The target is a DUF4268 domain-containing protein from Muriicola sp., with the sequence: MFSKKESKELRELFWTSFGKSYPRKWMLYRTGISGVNLKFHFDLKKAMVSLDLEGIDPTRLSIIWERLISLQTLLRSEYLTDASYDPEHLLESKKQIKRIYVKKEGLCIHDKNTWQEAMSFLNDHMSILEEFVKEHAEIIDP

The starting design was a 90-residue minibinder: MAGLSVEEIRRRYKEKQRRNEEEIMDSGDEDAQDEFLQASAFLDLELDAIAAKLAAGEPLTEEDKDALRDIYEEVFGGSLDAILARVLRR

Backbone model:
């Protein structure tokens, strides 16, 4: 078990190691579509990548979400087979966002034995998610 | 980037990073904390590579200039500020 400081240092080491292993410029908050952010997640239980829709006018958010829903079949058939849609995801800050995600359970950021598998999962699925956003940006953000 | 040296961009970025870190790590919001540590790690790697080239007297590539532009944008509002805003209920 790790102290809060040891956990932070381990998480810092993971993300630095990931960035060195996969030296790629990820979009993340720079998708070019206001409100649409791509995120990596790796915690005690899972690795996950997500498209988060957040932080913009609710009317605009609804429009973009409906466009993402309209692309659901395409996303699952050509990009991310296991993509899940969560229209009411609650962040730890208690803010509600909309989230599309794929995850792999059983990977733990405190367990270095799972790191290589987590890095592969994160790299592979974010690469595909970025391709989806790039190729369909005009539909997502009319 | 006009009017700011790489050293000044680096200084302002690191100061913003330090200030945002204090608020985010104290918040108890583990989602925001992990997002911040990710963003910081990736930006730090880009900045450190640029700083090493400058210390060695090496010219910056176009890729290096793009990375510096991204760091410049973080100084004036970017991913780190977006994460902080979620923590501060704004």
């Amino acid at each position: 078990m790790f102290s809060k400081k040891e956990s932070k240092e381990l998480r810092e080491l993971f993300w630095t190691s990931f960035g060195k292993s996969y030296p790629r410029k990820w979009m993340l908050y720079r998708t070019g579509i206001s409100g649409v952010n791509l995120k990596f997640h790796f915690d005690l239980k899972k690795a996950m990548v997500s498209l988060d829709l957040e932080g913009i006018d609710p009317t605009r958010l609804s429009i973009i979400w409906e466009r993402l829903i309209s692309l659901q079949t395409l996303l699952r058939s050509e990009y991310l087979t296991d993509a899940s849609y969560d229209p009411e995801h609650l962040l730890e800050s208690k803010k509600q966002i909309k989230r599309i995600y794929v995850k792999k359970e059983g990977l733990c950021i405190h367990d270095k034995n799972t790191w290589q598998e987590a890095m592969s999962f994160l790299n592979d699925h974010m690469s595909i998610l970025e391709e989806f956003v790039k190729e369909h940006a005009e539909i997502i953000d009319p | 980037m006009a009017g700011l040296s790489v050293e000044e961009i680096r200084r302002r970025y690191k100061e913003k990073q330090r200030r945002n870190e204090e608020e985010i790590m104290d918040s108890g919001d583990e989602d925001a904390q992990d997002e911040f540590l990710q963003a910081s790690a990736f930006l730090d790697l880009e900045l450190d590579a640029i700083a090493a080239k400058l210390a060695a007297g090496e010219p910056l590539t176009e890729e290096d200039k793009d990375a510096l532009r991204d760091i410049y944008e973080e100084v004036f509002g970017g991913s780190l500020d977006a994460i902080l805003a979620r923590v501060l209920r704004r």

Every structure and every effect on binding here was a computational prediction, not a measurement.

The first mutant of the binder was E21I+D31Q+L37E+I83M. E21 paired with target K8, D31 hydrogen-bonded to target E92's backbone, L37 lay against target K8, R11 and E12, and I83 grazed target Y29. Predicted binding went down. I21 lost its salt bridge, and although E37 made one with target K8, it sat near the target's acidic E12, a possible source of repulsion.

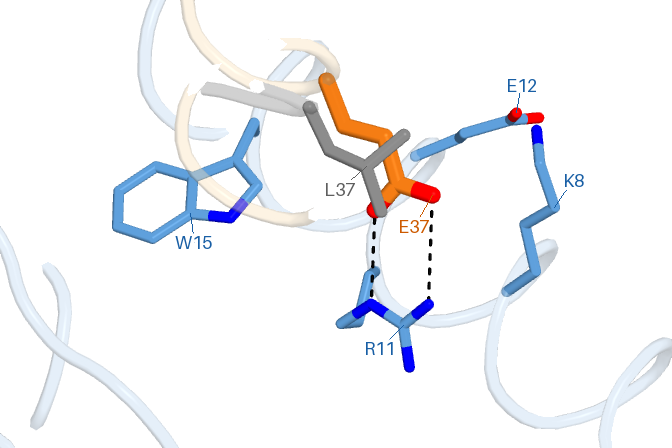
L37E near target K8, R11 and E12, with the old side chain gray, the new one orange and target residues blue. Each close-up shows one of several predicted models, with close polar atoms joined by dashes; the text follows the consensus of the predictions, so the two can differ.

D29N+D31E altered two acids beside target E92. This variant's predicted affinity was maintained, so the starting design stayed. N29 removed a like charge and the longer E31 reached target L91, but contacts lost elsewhere may have offset this.

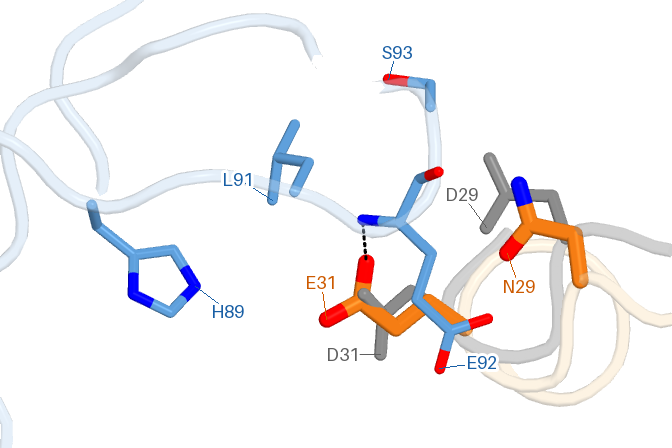
D31E and D29N beside target L91, E92 and S93.

In E35Q+F42M, the original E35 bonded with target Y29 and K39, while F42 nestled among target W15, F18, G19, L28 and F40. Taken together, the changes appeared to disfavor binding in the model. Q35 traded its bonds for one to target F40's backbone, and M42 no longer reached target W15, G19 or L28. Losing either the charge or the ring could explain it.

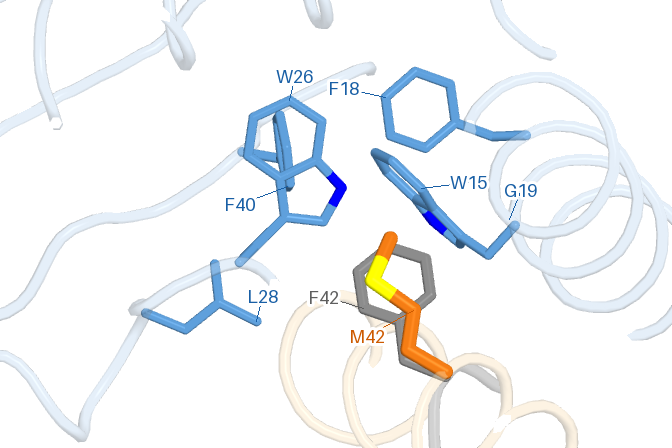
F42M among target W15, F18, W26, L28 and F40.

E23I+D29N+D31E+L43Y revisited the pair beside target E92 and added two positions without lasting contacts. For predicted binding, this was beneficial, and all four changes were carried forward as the best design so far. Y43 hydrogen-bonded to target R30, E31 again reached target L91, and I23 stayed uninvolved. Since the pair alone had been neutral, the tyrosine's hydroxyl was a plausible contributor, though no mutant isolated it.

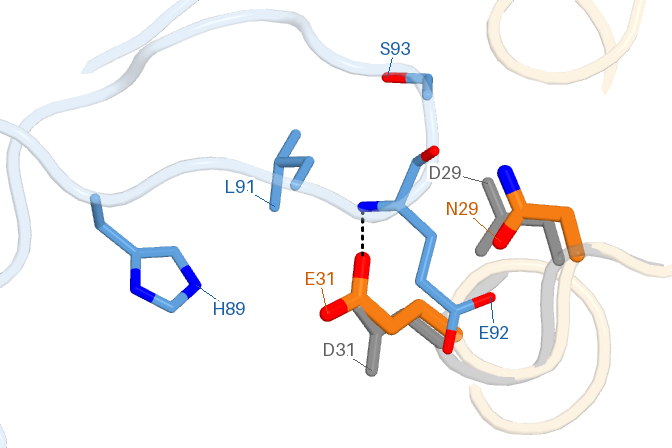
D31E and D29N near target H89, L91, E92 and S93.

On that background came N29Y+A41Q. N29 had brushed target E92 and S93, and A41 had rested on target W15. Modelled binding went down sharply. The new tyrosine leaned on target E92 and S93, and Q41 bonded to target W15's backbone, but binder E21 and L37 lost contacts with target K8. Perhaps glutamine was too large for alanine's place.

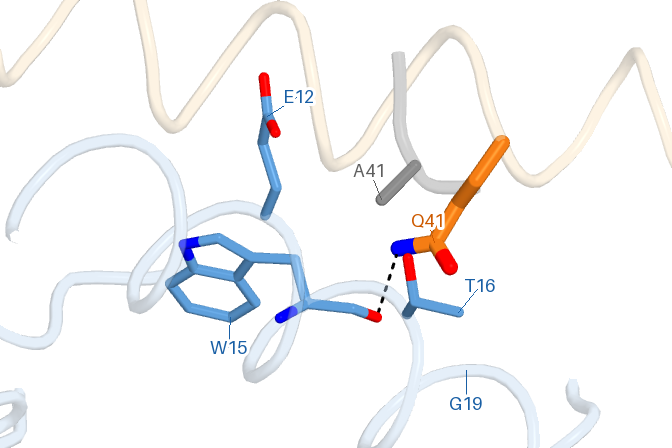
A41Q beside target E12, W15, T16 and G19.

N29Y+F42A+Y43W+E63M repeated the loop change and replaced the ring beside target W15, the hydrogen bond to target R30 and a glancing contact with target K25. This variant's predicted affinity decreased greatly. Only the new tyrosine held a steady contact, again with target E92 and S93. Alanine probably left F42's hydrophobic pocket empty.

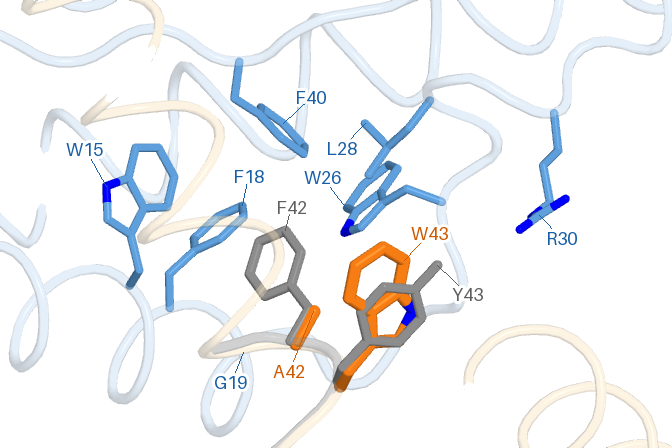
F42A and Y43W with target W15, F18, R30 and F40.

Next was N29R+E31I+E74W+S79Y. N29 and E31 faced the target loop around E92, E74 paired with target R30, and S79 touched target Y29. As a set, these appeared to disfavor modelled binding strongly. R29 met target S93 and Y79 stayed on target Y29, but I31 lost a side-chain hydrogen bond and W74 the salt bridge, suggesting that one or both acids mattered.

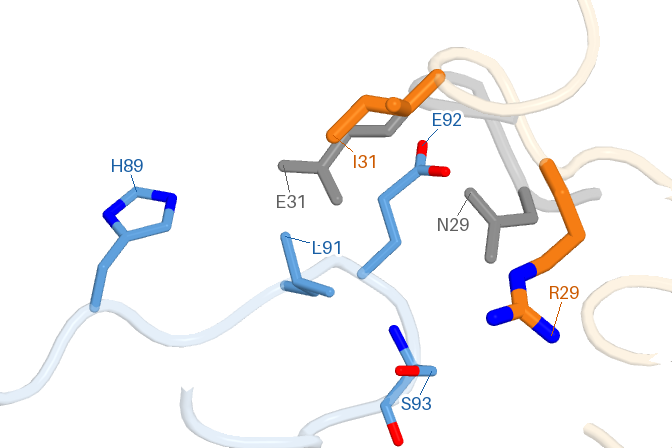
E31I and N29R near target L91, E92 and S93.

E46W+R86E replaced an acid paired with target K25 and an arginine near the like-charged target K39. For predicted binding, this was inconsequential, and neither change was kept. W46 lay against target R24 and K25, while E86 bonded with target S93 and K95. The new contacts may simply have balanced the lost salt bridge.

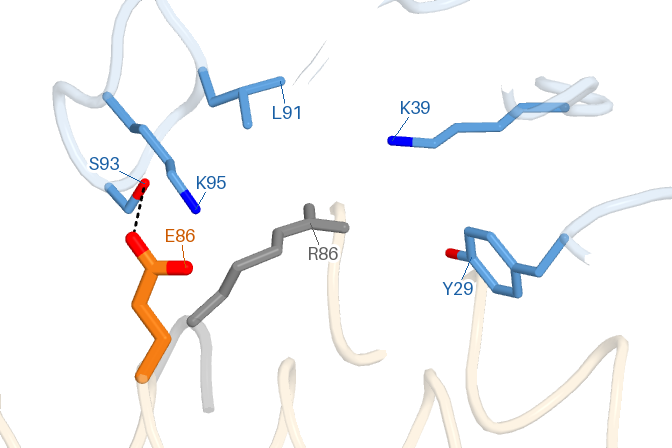
R86E with target K39, S93 and K95.

E31D+Q33N+L37F+F42V altered the contact with target E92, two residues beside target R11, and the ring in the pocket. Computed binding fell steeply. F37 kept leucine's partners, but D31 no longer reached target L91 and V42 held no stable contact. Valine, though hydrophobic, was probably too short.

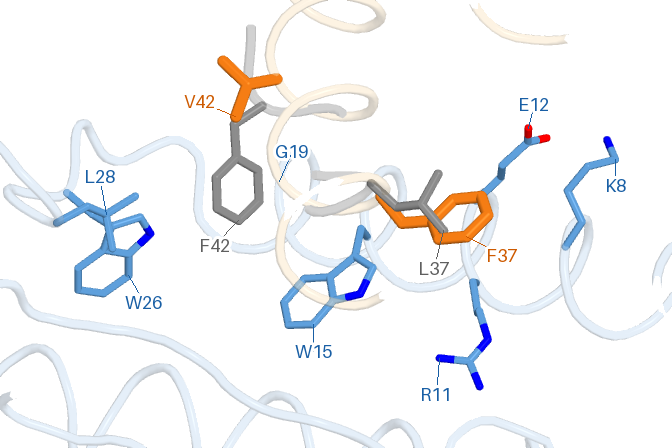
L37F and F42V with target K8, R11, E12 and W15.

In L45A+S79N, the leucine had covered target T16, G19 and K20, and the serine had touched target Y29. The variant's expected affinity decreased. N79 kept its partner while A45 reached nothing, so lost packing against the target helix was the likelier cause.

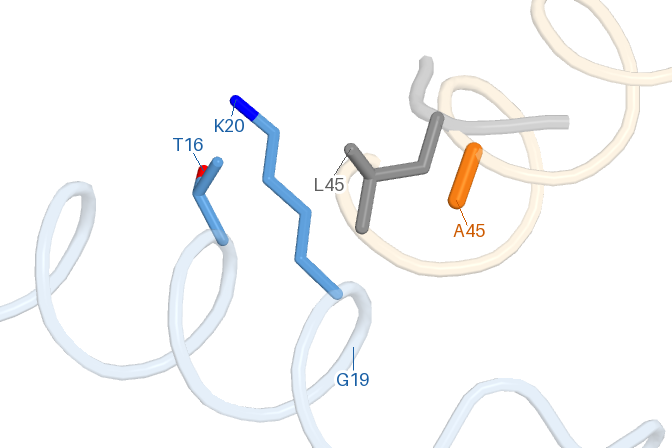
L45A opposite target T16, G19 and K20.

E35F+E63R replaced the acid bonded to target Y29 and K39 and another that skimmed target K25. Together, they appeared to disfavor binding in the prediction. F35 lay against target L28, Y29 and K39, and R63 reached target P23 and R24. The added packing apparently could not replace E35's polar bonds.

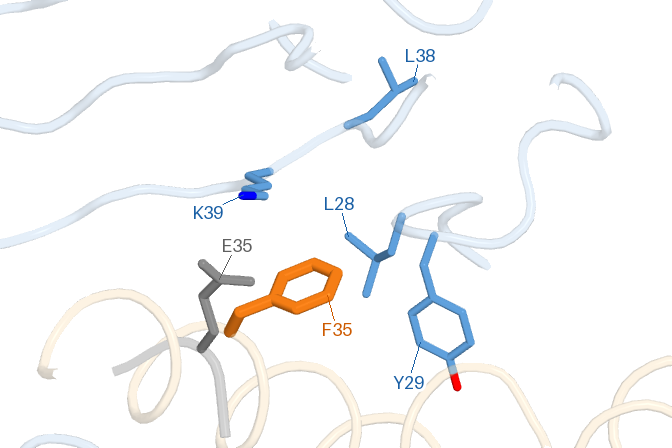
E35F among target L28, Y29 and K39.

E31F+F42Y+Y43A+E46K changed the residues that met the target's E92, pocket, R30 and K25, respectively. For predicted binding, this was very harmful. The binder shifted position: F31 moved to target K39, Y42 lay outside the pocket on target P23, R24 and K25, and A43 and K46 made little or no contact. The pocket may not accept a hydroxyl, but the other changes confounded that reading.

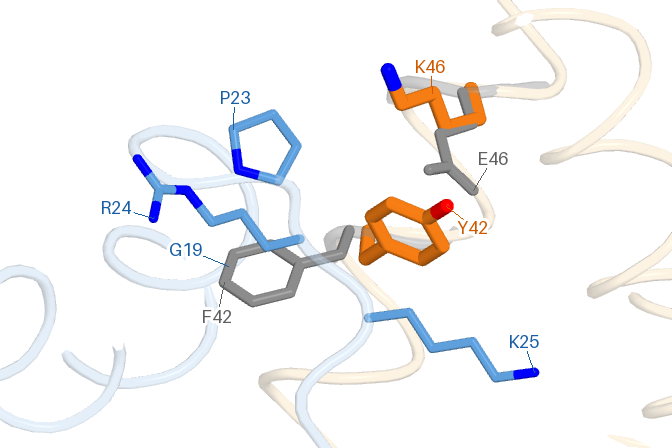
F42Y and E46K near target P23, R24 and K25, with the old binder laid onto the new pose.

E21G+E31L+E35N+E74S replaced acids whose partners included target K8, E92, K39 and R30. Predicted binding dropped a long way. The binder could not be placed reliably, so no new contacts could be read. Removing so many polar anchors at once was a plausible cause.

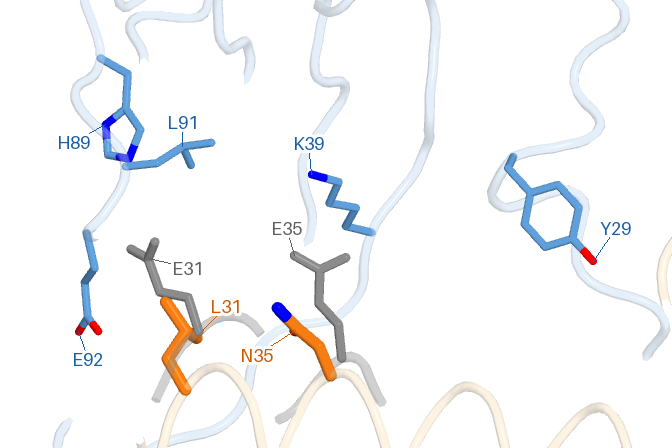
E31L and E35N with target Y29, K39, L91 and E92.

In Q38F+D70Q, the old Q38 touched target W15 and hydrogen-bonded to target F40's backbone, while D70 bridged target K25 and R30. This variant's computed affinity decreased sharply. F38 touched more of the target but could not make that hydrogen bond, and Q70 stayed against target R30 without either salt bridge. Again, packing seemed a poor substitute for polar pairing.

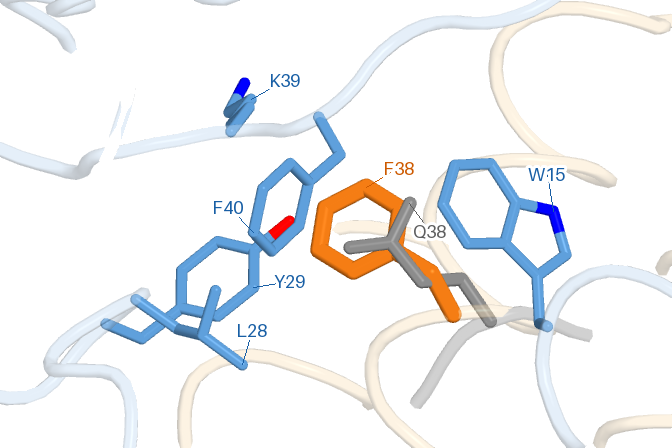
Q38F among target W15, L28, K39 and F40.

E31L+R86K altered the glutamate holding target L91 and E92 and the arginine near target K39. As a pair, they appeared to disfavor modelled binding. K86 remained beside the same like charge, whereas L31 only skimmed the target loop, and binder E30 also lost its backbone bond there. The missing hydrogen bonds were the likelier explanation.

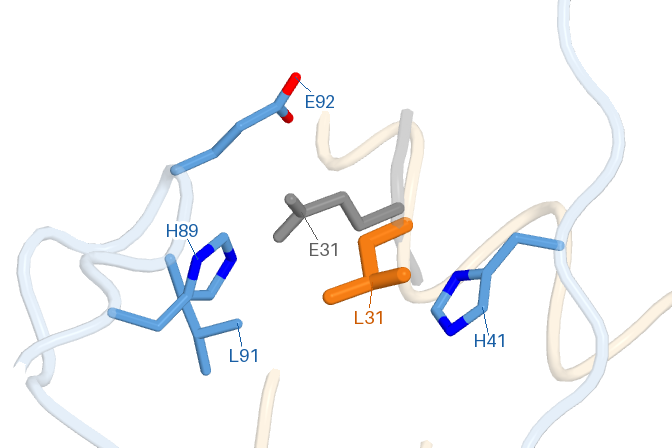
E31L near target H41, L91 and E92.

M25Q+E31H+Q38S+S79W changed residues touching target K8, E92, F40 and Y29, respectively. For expected binding, this was severely harmful. Each new residue still touched that partner, but H31 and S38 no longer hydrogen-bonded to the target backbone, which probably contributed.

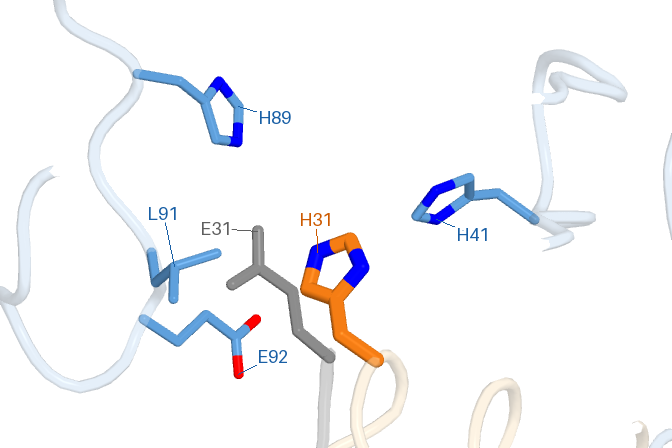
E31H beside target H41, H89, L91 and E92.

In E30N+L37Q+F42M+R86Y, the old residues sat at the target's E92, the helix around R11, the pocket and K39. Predicted binding went down markedly. N30 kept its backbone bond, Q37 bonded to target K8's backbone, and Y86 found no steady partner. M42 again missed target W15 and L28, so poorer hydrophobic packing at binder positions 37 and 42 was a reasonable suspect.

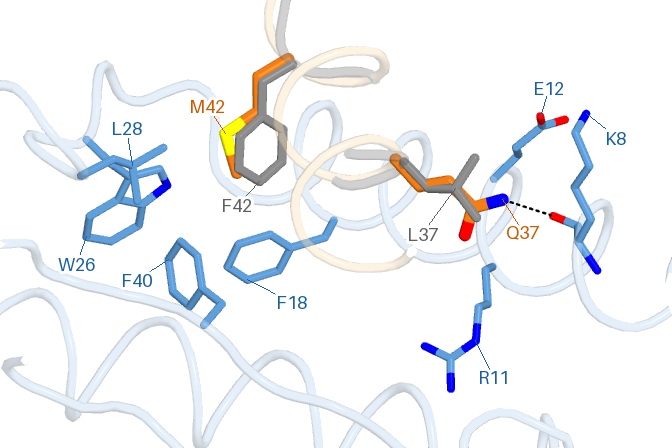
F42M and L37Q with target K8, R11, F18, W26 and F40.

A39L+A49R enlarged two alanines that had no lasting target contact. The variant's predicted affinity increased, and both changes were kept. L39 only brushed target L28 and Y29, R49 found no partner, and binder E46 lost its salt bridge with target K25. The contacts did not explain this gain.

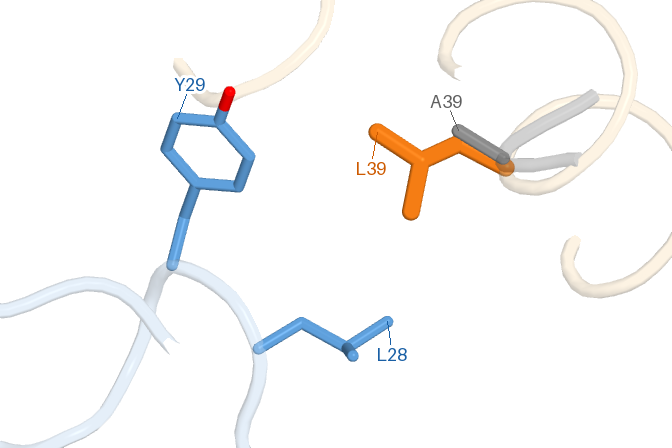
A39L beside target L28 and Y29.

The best design overall was therefore E23I+D29N+D31E+A39L+L43Y+A49R, predicted to bind far better than the start, with a confidently modelled interface: MAGLSVEEIRRRYKEKQRRNEEIIMDSGNEEAQDEFLQLSAFYDLELDRIAAKLAAGEPLTEEDKDALRDIYEEVFGGSLDAILARVLRR

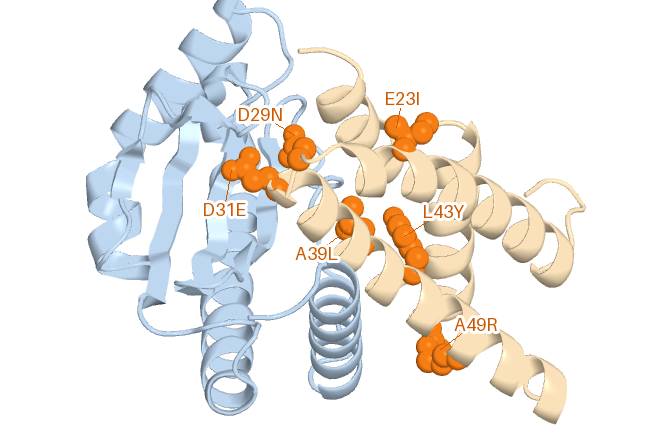
The final complex, with the target pale blue, the binder pale orange and side chains that differ from the start as orange spheres.

So what did this target want? The predictions favored an interface carried by the binder's second helix, with phenylalanine at 42 filling the pocket between target W15, F18, L28 and F40, leucines at 37 and 45 along the target helix, and a small alanine at 41. Around that core they favored specific polar partners: E31 for target E92's backbone, E35 for target Y29 and K39, and Q38 for target F40's backbone. Target R30 was met by the binder's acids at 70, 73 and 74. Tyrosine at binder position 43 and leucine at 39 came with gains, although Y43's hydrogen bond was not seen in the final model.

Because changes always came in groups, these preferences remained inferences. The predictions argued against replacing the binder's F42, enlarging A41, trimming L45, or trading the polar bonds at 31, 35 and 38 for hydrophobic bulk, even where the new side chain touched more of the target.